# Tuning a minibinder against a Mobiluncus protein

The starting design is a helical minibinder of 81 residues, set against a dinitrogenase iron-molybdenum cofactor biosynthesis domain-containing protein from Mobiluncus.

Target sequence: MDMKLDIRSRNVATGELMNAAEEAQWLRNQLAPHAPAPTQALVVAVNVDGTTVGGGLGRAREIAVASVTPDGKLSQWRVEGVGWDVWHDQGPHGSHHGRIVSFMRENQVSVVVSGHAGPPMVRTLLKLGILPVLGVGGDAQDAARSAAAEYREMLAQSAG

Starting binder: SSSFFFALENMSDALIHLYVALSKFLRKFFKKNPIDVEGQRKFRILMYRIILKLANNGEDVDEDEDTKEFLKLLKEAVKKQ

Backbone model:
Amino acid sequence: MDMKLDIRSRNVATGELMNAAEEAQWLRNQLAPHAPAPTQALVVAVNVDGTTVGGGLGRAREIAVASVTPDGKLSQWRVEGVGWDVWHDQGPHGSHHGRIVSFMRENQVSVVVSGHAGPPMVRTLLKLGILPVLGVGGDAQDAARSAAAEYREMLAQSAG
Amino acid sequence: SSSFFFALENMSDALIHLYVALSKFLRKFFKKNPIDVEGQRKFRILMYRIILKLANNGEDVDEDEDTKEFLKLLKEAVKKQ
């Protein structure tokens, strides 16, 4: 196979490849305004289907929101009816993304858990400094705890 | 070192599409081969490492230990069903 896929990290302003120190600093700059202090709980949003992780984020009917402490304790689990399945089918696509963005910002979400999401939604979440944890199934509360751990692990590695 | 999500945000749409495609694969795989959330996390962590290696340097992943472990875990999950 040849090299027709160039996936290496690039500086968005110059197009030049970043070294490791530049990448680490850029990541901290993108996440720092959104990342809680290491001692604070993370807010996790989970696309839910009853007690399990739901499928497509853009068509979610309900989102669970919870806090996860640095030691992995889940609290303040509440389920919000969002009806995004209806909005997905009715309006301009930008209006639908706007509602999802507003929900995430209003709830100070750092991590989103879902079965899947489309590439435009992933791009949007990343722009907001929100970690999209996809491919997830099973118990929603377990998934929230696991995703919070993934977030913290990712930040620790990028700081090194 | 670079984190997986730094690489995704600054990389071509191809990387974002790869992440989405692999995540869809894993979702379907876990429905057919049920494992708990922590087992699922092991697959995702390996996937992140593999994608990050591709993003950082186009590193050769065909003999990579994370790739070998990912494939081993897939085979083990199928056999246990």

The binder's second and third helices make most of the contacts. On helix 2, Ile16 rests against target Pro119, Val122 and Arg123, while Tyr19 and Arg27 hydrogen-bond to the target's backbone. On helix 3, Arg41, Arg44 and Tyr48 face a target helix bearing the acidic Glu150 and Glu153.

All structures here are predictions, and every effect on binding is computed from them rather than measured. Each mutant of the binder is compared with the parent sequence, meaning the best design so far.

## Mutant 1

Glutamate in place of Phe6, lysine in place of Asn10, asparagine in place of Ala55 and glycine in place of Asn57 are together expected to hurt. The binder shifts, its residue 10 leaves target Trp26, and its residue 55 loses a backbone hydrogen bond with target Ser9. Either loss could contribute.

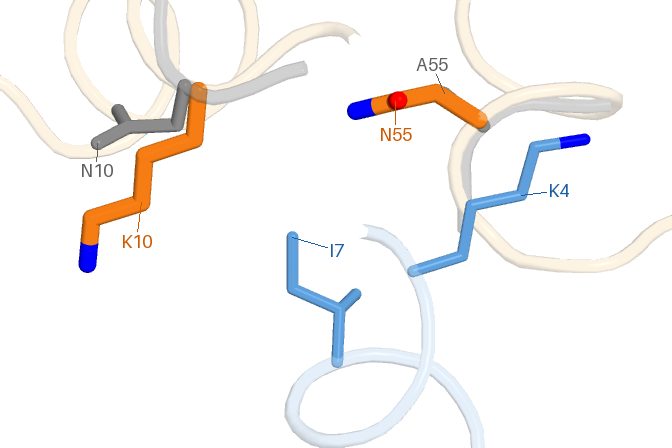
Lys10 and Asn55 with target Lys4 and Ile7, the old binder overlaid on the new pose; old side chains are gray, new ones orange and target residues blue. Throughout, dashed lines are the polar contacts of just the one model drawn; the text goes by what most predictions agree on, which may be fewer bonds.

## Mutant 2

Arginine in place of Tyr48 leaves predicted binding about the same. This helix 3 residue trades a hydrogen bond to target Glu150 for a salt bridge and still lies against target Met154. Both side chains offer a polar tip on a body that can pack, which may make them interchangeable. A tie leaves the parent sequence unchanged.

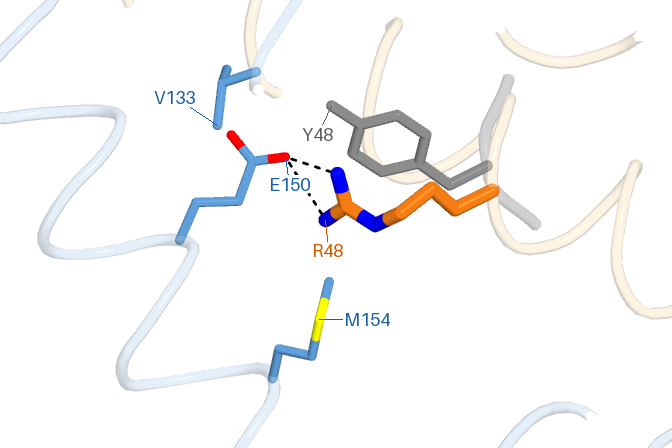
Arginine in place of Tyr48, with target Val133, Glu150 and Met154.

## Mutant 3

The calculation is largely indifferent to histidine in place of Phe6, tryptophan in place of Tyr19, methionine in place of Phe30 and lysine in place of Tyr48. Binder Trp19 gives up hydrogen bonds to the target's backbone but packs against target Leu126 and Pro132. Binder Lys48 pairs with target Glu150, as arginine does. Gains and losses may cancel.

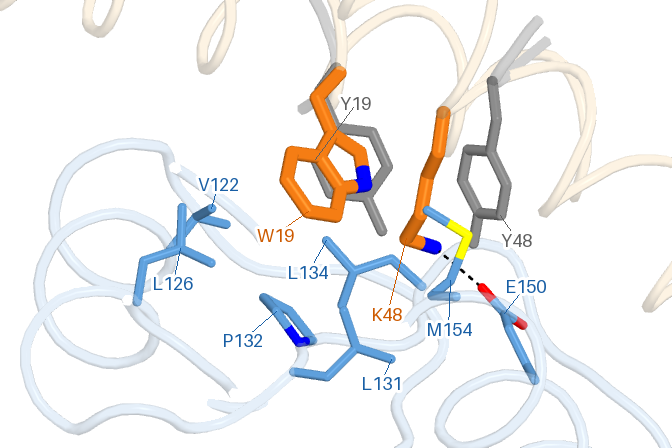
The new Trp19 and Lys48, with target residues including Leu126, Pro132 and Glu150.

## Mutant 4

Valine in place of Ile16, lysine in place of Glu38, glutamine in place of Arg41 and asparagine in place of Leu54 are predicted to weaken binding. Valine keeps the isoleucine's partners, so suspicion falls on helix 3, where position 38 loses its hydrogen bond to target Ser146 and position 41 its salt bridge to target Glu153.

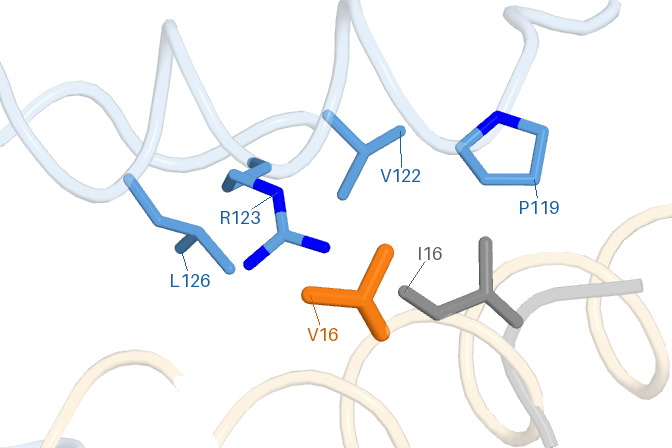
Valine in place of Ile16, with target Pro119, Val122, Arg123 and Leu126.

## Mutant 5

Tyrosine in place of Ala55 is computed to be roughly neutral. The larger residue reaches from helix 3 across target Ile7, Arg8, Ser9 and Glu23, hydrogen-bonding to the backbone there. Extra contact does not automatically improve a design.

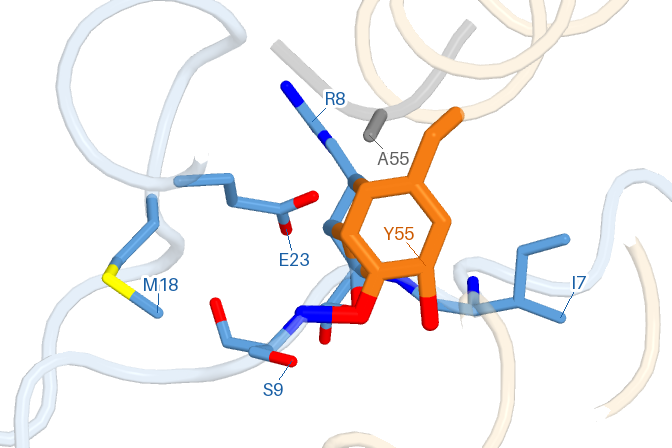
Tyrosine in place of Ala55, with target Ile7, Arg8, Ser9 and Glu23.

## Mutant 6

The calculation strongly disfavors alanine in place of Met11, asparagine in place of Glu38, phenylalanine in place of Leu54 and glutamine in place of Ala55. Binder positions 11 and 55 both let go of target Ser9, and position 38 now only grazes target Ser146. Binder Tyr48 also loses its hydrogen bond to target Glu150, so the cost may be spread widely.

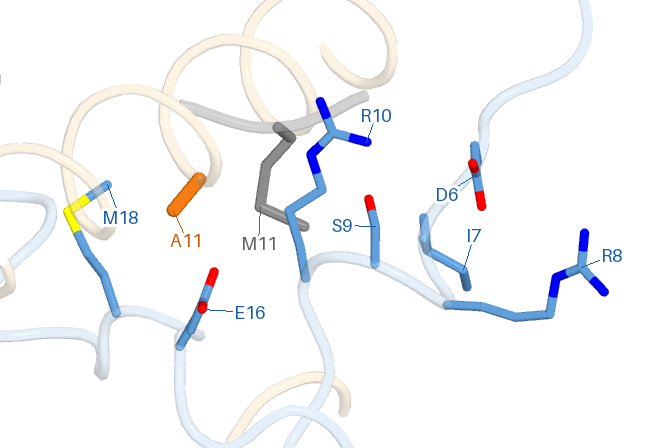
Alanine in place of Met11, with target residues including Arg8, Ser9 and Met18.

## Mutant 7

Leucine in place of Ser2, alanine in place of both Phe5 and Asn10, and leucine in place of Ile16 are computed to be unfavorable. Binder Leu16 keeps the same neighbors, but residue 10 leaves target Trp26, and binder Tyr19 loses its hydrogen bond to target Leu134. Other contacts form, and no clear cause emerges.

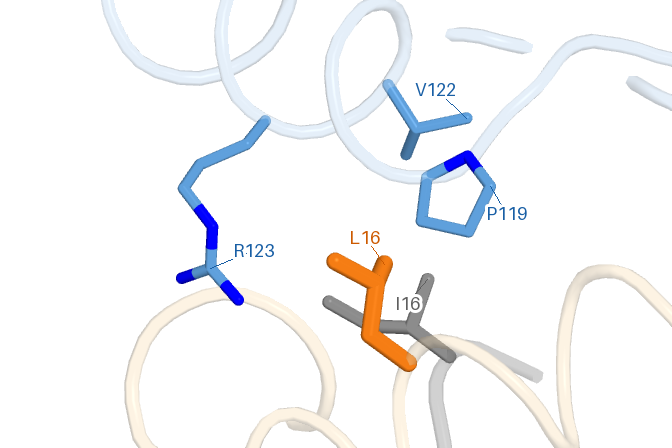
Leucine in place of Ile16, with target Pro119, Val122 and Arg123.

## Mutant 8

Glutamate in place of both Phe30 and Asn57 is expected to hurt badly. Binder Glu30 meets target Gly137, while Glu57, in a binder loop, finds no lasting partner. Added negative charge may suit this partly acidic surface poorly, and the shifted binder again loses the bond from its Tyr48 to target Glu150.

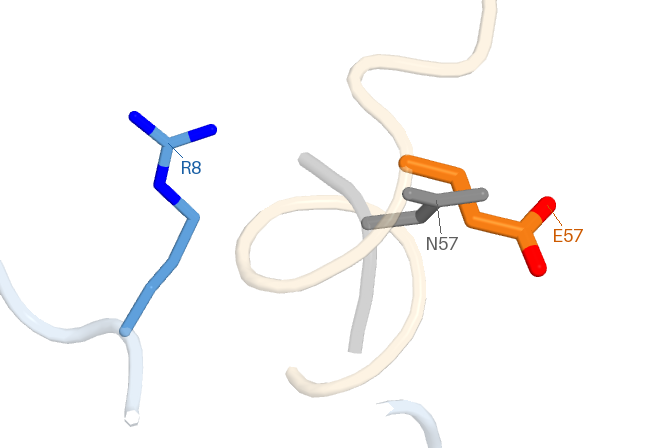
Glutamate in place of Asn57, with target Arg8.

## Mutant 9

On its own, histidine in place of Arg41 is predicted to weaken binding sharply. Arginine stretches along target Ala149 and Glu150 to form a salt bridge with Glu153, whereas histidine only hydrogen-bonds to target Ser146. Being shorter and mostly uncharged, it probably lacks the reach and charge this acidic helix rewards.

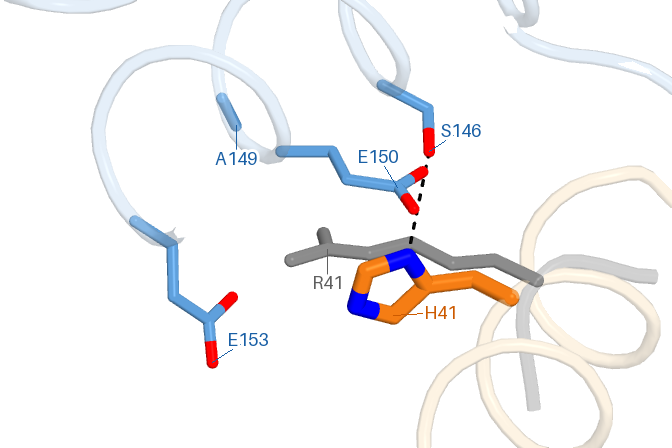
Histidine in place of Arg41, with target Ser146, Ala149, Glu150 and Glu153.

## Mutant 10

Little change is expected from glutamate in place of Ser2 and lysine in place of His17. Binder position 2 stays out of the interface, and lysine leans on target Pro119 just as histidine does. The starting design remains the parent sequence.

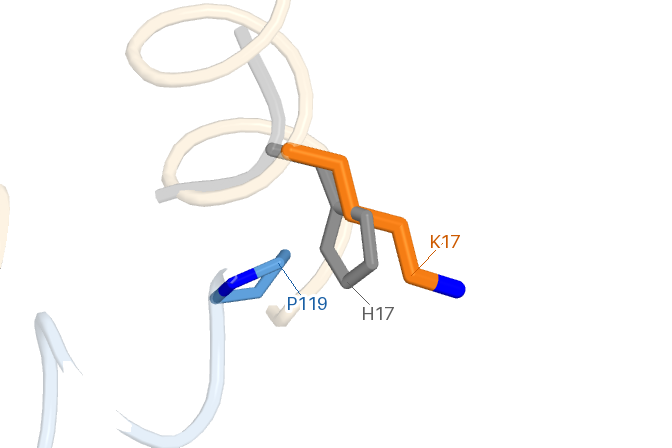
Lysine in place of His17, with target Pro119.

## Mutant 11

Arginine in place of Val37, with alanine in place of Lys79, is predicted to strengthen binding. On helix 3, arginine keeps valine's packing against target Asp142, Ala143 and Ser146 and adds hydrogen bonds to the backbone of target Gly137 and Asp139. Binder position 79 lies outside the interface, so arginine is the likelier cause. Meanwhile, binder Arg27 loses its bonds to target Val53 and Gly54. Both mutations enter the parent sequence.

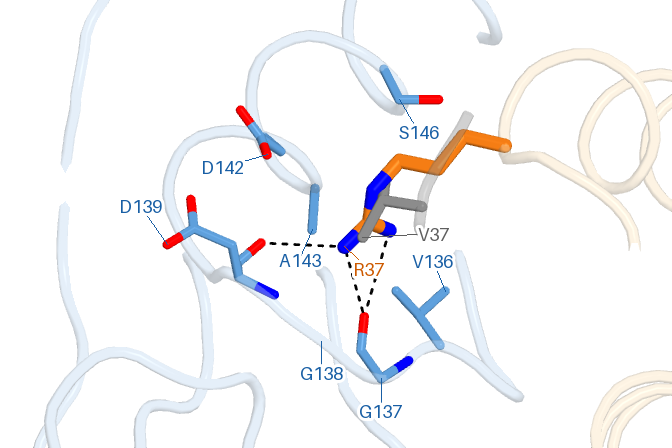
Arginine in place of Val37, with target residues including Gly137, Asp139 and Asp142.

## Mutant 12

Phenylalanine in place of Leu8 and aspartate in place of Tyr19 are computed to be highly unfavorable. The binder cannot be placed reliably, so its new contacts are unknown. Plausibly, a charge is costly where the tyrosine ring covers the nonpolar target residues Val122, Pro132 and Leu134.

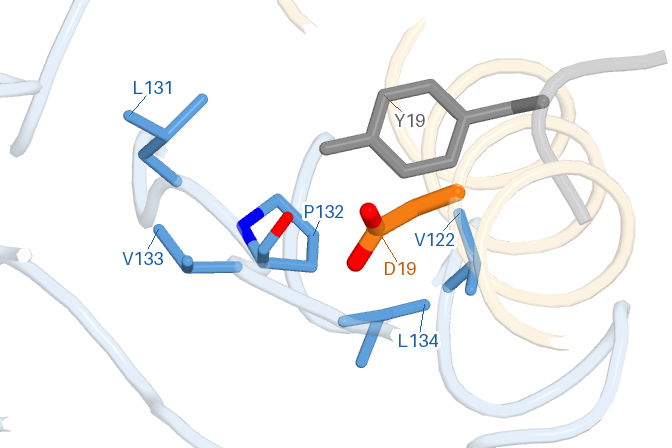
Aspartate in place of Tyr19, overlaid on the parent's pose, with target Val122, Pro132 and Leu134.

## Mutant 13

Binding is predicted to weaken greatly with phenylalanine in place of Tyr19 and leucine in place of Arg37. Phenylalanine retains the ring's packing but drops the hydrogen bond to target Pro132. Leucine's side chain cannot bond to the backbone of target Gly137 and Asp139. This mutant alone cannot separate those losses.

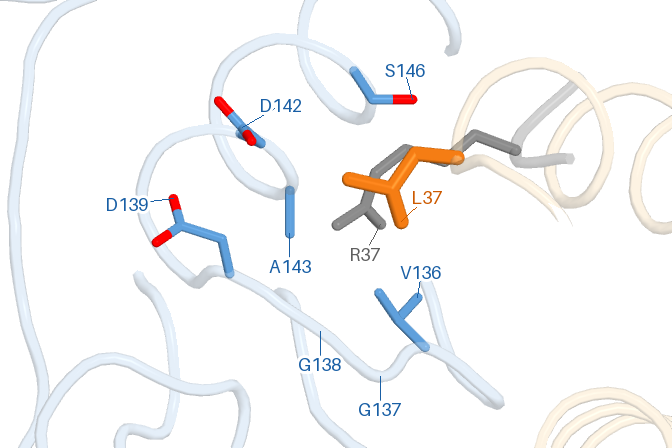
Leucine in place of Arg37, with target Gly137, Asp139, Asp142 and Ala143.

## Mutant 14

The calculation favors leucine in place of Phe5, lysine in place of His17, phenylalanine in place of Tyr19 and glycine in place of Arg27. Binder Leu5 reaches target Leu155, Lys17 stays on target Pro119, and Phe19 covers target Val122 and Pro132. Glycine gives up most of the contact at position 27.

No single mutation can claim the gain, but the tyrosine hydroxyl looks dispensable, which points to the loss of binder Arg37 as mutant 13's main problem. All four mutations are carried forward.

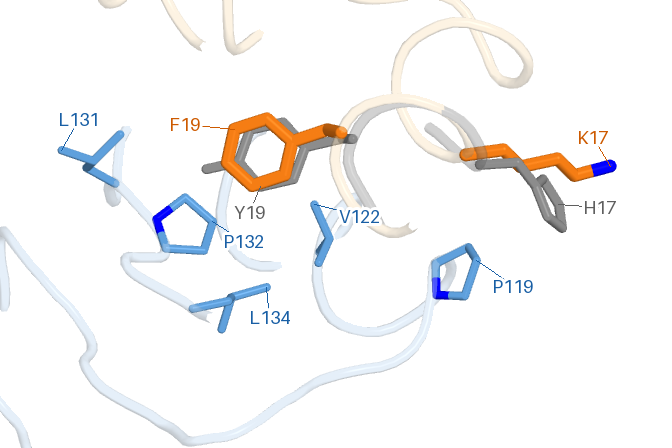
The new Phe19 and Lys17, with target Pro119, Val122, Pro132 and Leu134.

## Mutant 15

Alanine in place of Glu9 is expected to help. Glutamate packs against target Lys127, whereas alanine hydrogen-bonds to it through the binder's backbone, and binder Phe4 gains contact with target Leu155. The smaller side chain may let helix 1 settle more snugly. This mutant becomes the parent sequence.

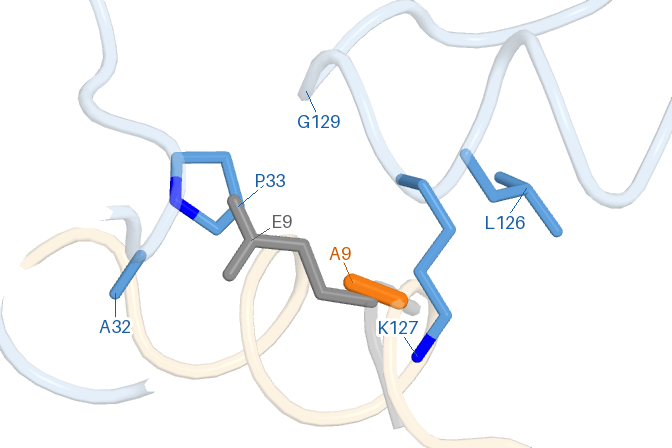
Alanine in place of Glu9, with target residues including Leu126, Lys127 and Gly129.

## Mutant 16

Leucine in place of Phe4, tyrosine in place of Gly27, methionine in place of Phe30 and phenylalanine in place of Tyr48 are heavily disfavored by the calculation. The binder docks differently. Its residues 27 and 30 find partners, but 4 and 48 leave the target helix around Met154. Phenylalanine has no polar tip for target Glu150, which may be part of the cause.

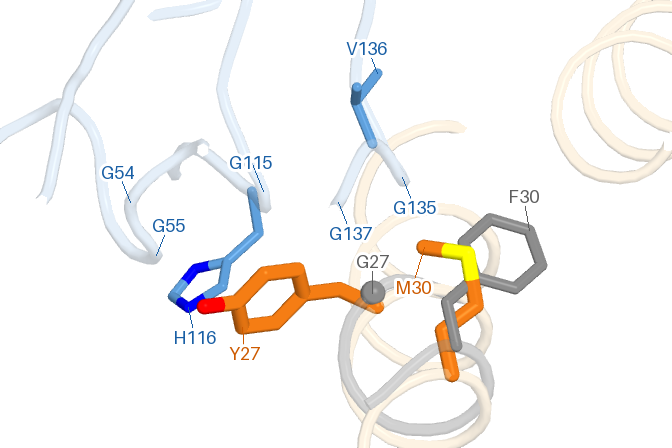
The new Tyr27 and Met30 with target Gly54, His116 and Val136, the old binder overlaid on the new pose.

## Mutant 17

Isoleucine in place of both Phe4 and Leu8, aspartate in place of Arg37 and histidine in place of Ile45 are expected to hurt severely. All four alter interface residues, and no trustworthy arrangement emerges. Repulsion is one possibility, since the parent's Arg37 now forms a salt bridge with target Asp142.

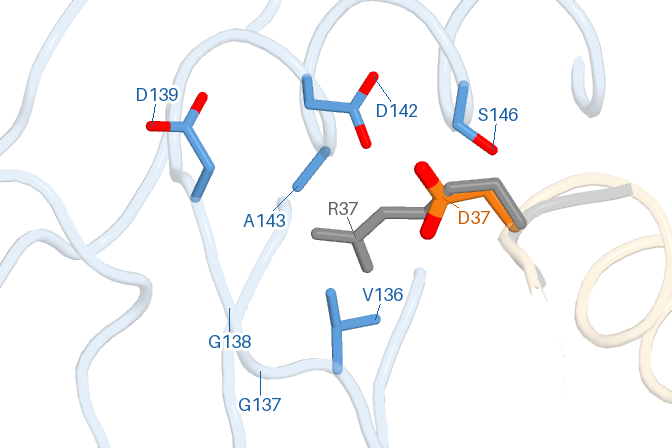
Aspartate in place of Arg37, overlaid on the parent's pose, with target Gly137, Asp139 and Asp142.

## Mutant 18

With asparagine in place of Ser3 and arginine in place of Asn56, predicted binding hardly moves. Neither new side chain engages the target consistently, and neither mutation is kept.

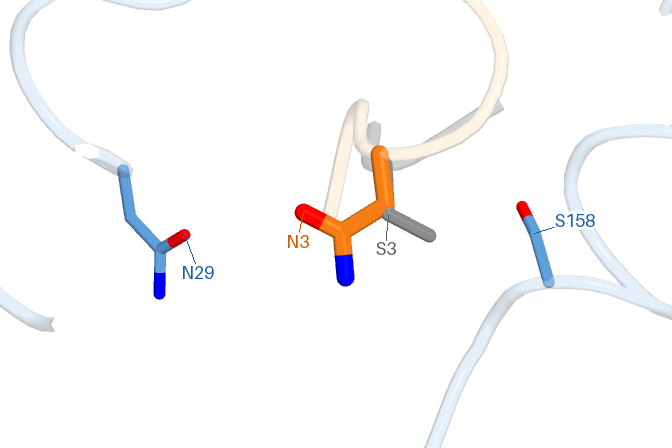
Asparagine in place of Ser3, with target Asn29 and Ser158.

## What the target wants

The best design is mutant 15, which the calculation favors by a wide margin over the start. It carries the new residues Leu5, Ala9, Lys17, Phe19, Gly27, Arg37 and Ala79.

Final binder: SSSFLFALANMSDALIKLFVALSKFLGKFFKKNPIDREGQRKFRILMYRIILKLANNGEDVDEDEDTKEFLKLLKEAVAKQ

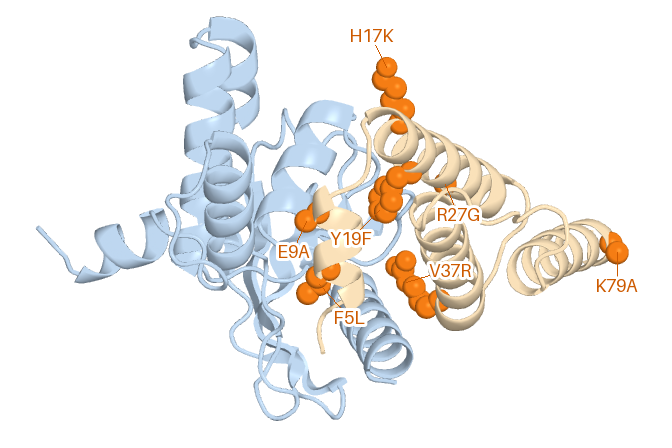
The final complex, with the target pale blue, the binder pale orange and side chains that differ from the start as orange spheres.

On helix 3, the predictions favor long, positive or hydrogen-bonding side chains. Binder Arg37 reaches the target loop at Gly137 and Asp139 and pairs with target Asp142, while Arg44 pairs with target Glu150. Binder Arg41 appears important, although it ends up against target Ser146, Ala149 and Glu150 without its original salt bridge. Position 48 accepts tyrosine, arginine and probably lysine, each able to bond to target Glu150.

On helices 1 and 2, the predictions favor mostly nonpolar packing. Binder Ile16, Phe19 and Val20 cover the patch around target Val122, with binder Asp13 pairing with target Arg123 alongside. Binder Phe4 and Leu5 meet the target's last helix, and small alanine is preferred to glutamate at position 9.

The calculations argue against histidine at binder position 41. Less certainly, because these mutations come in combinations, they also argue against removing Arg37, putting acidic residues at 19 or 30, or leaving position 48 without a polar tip.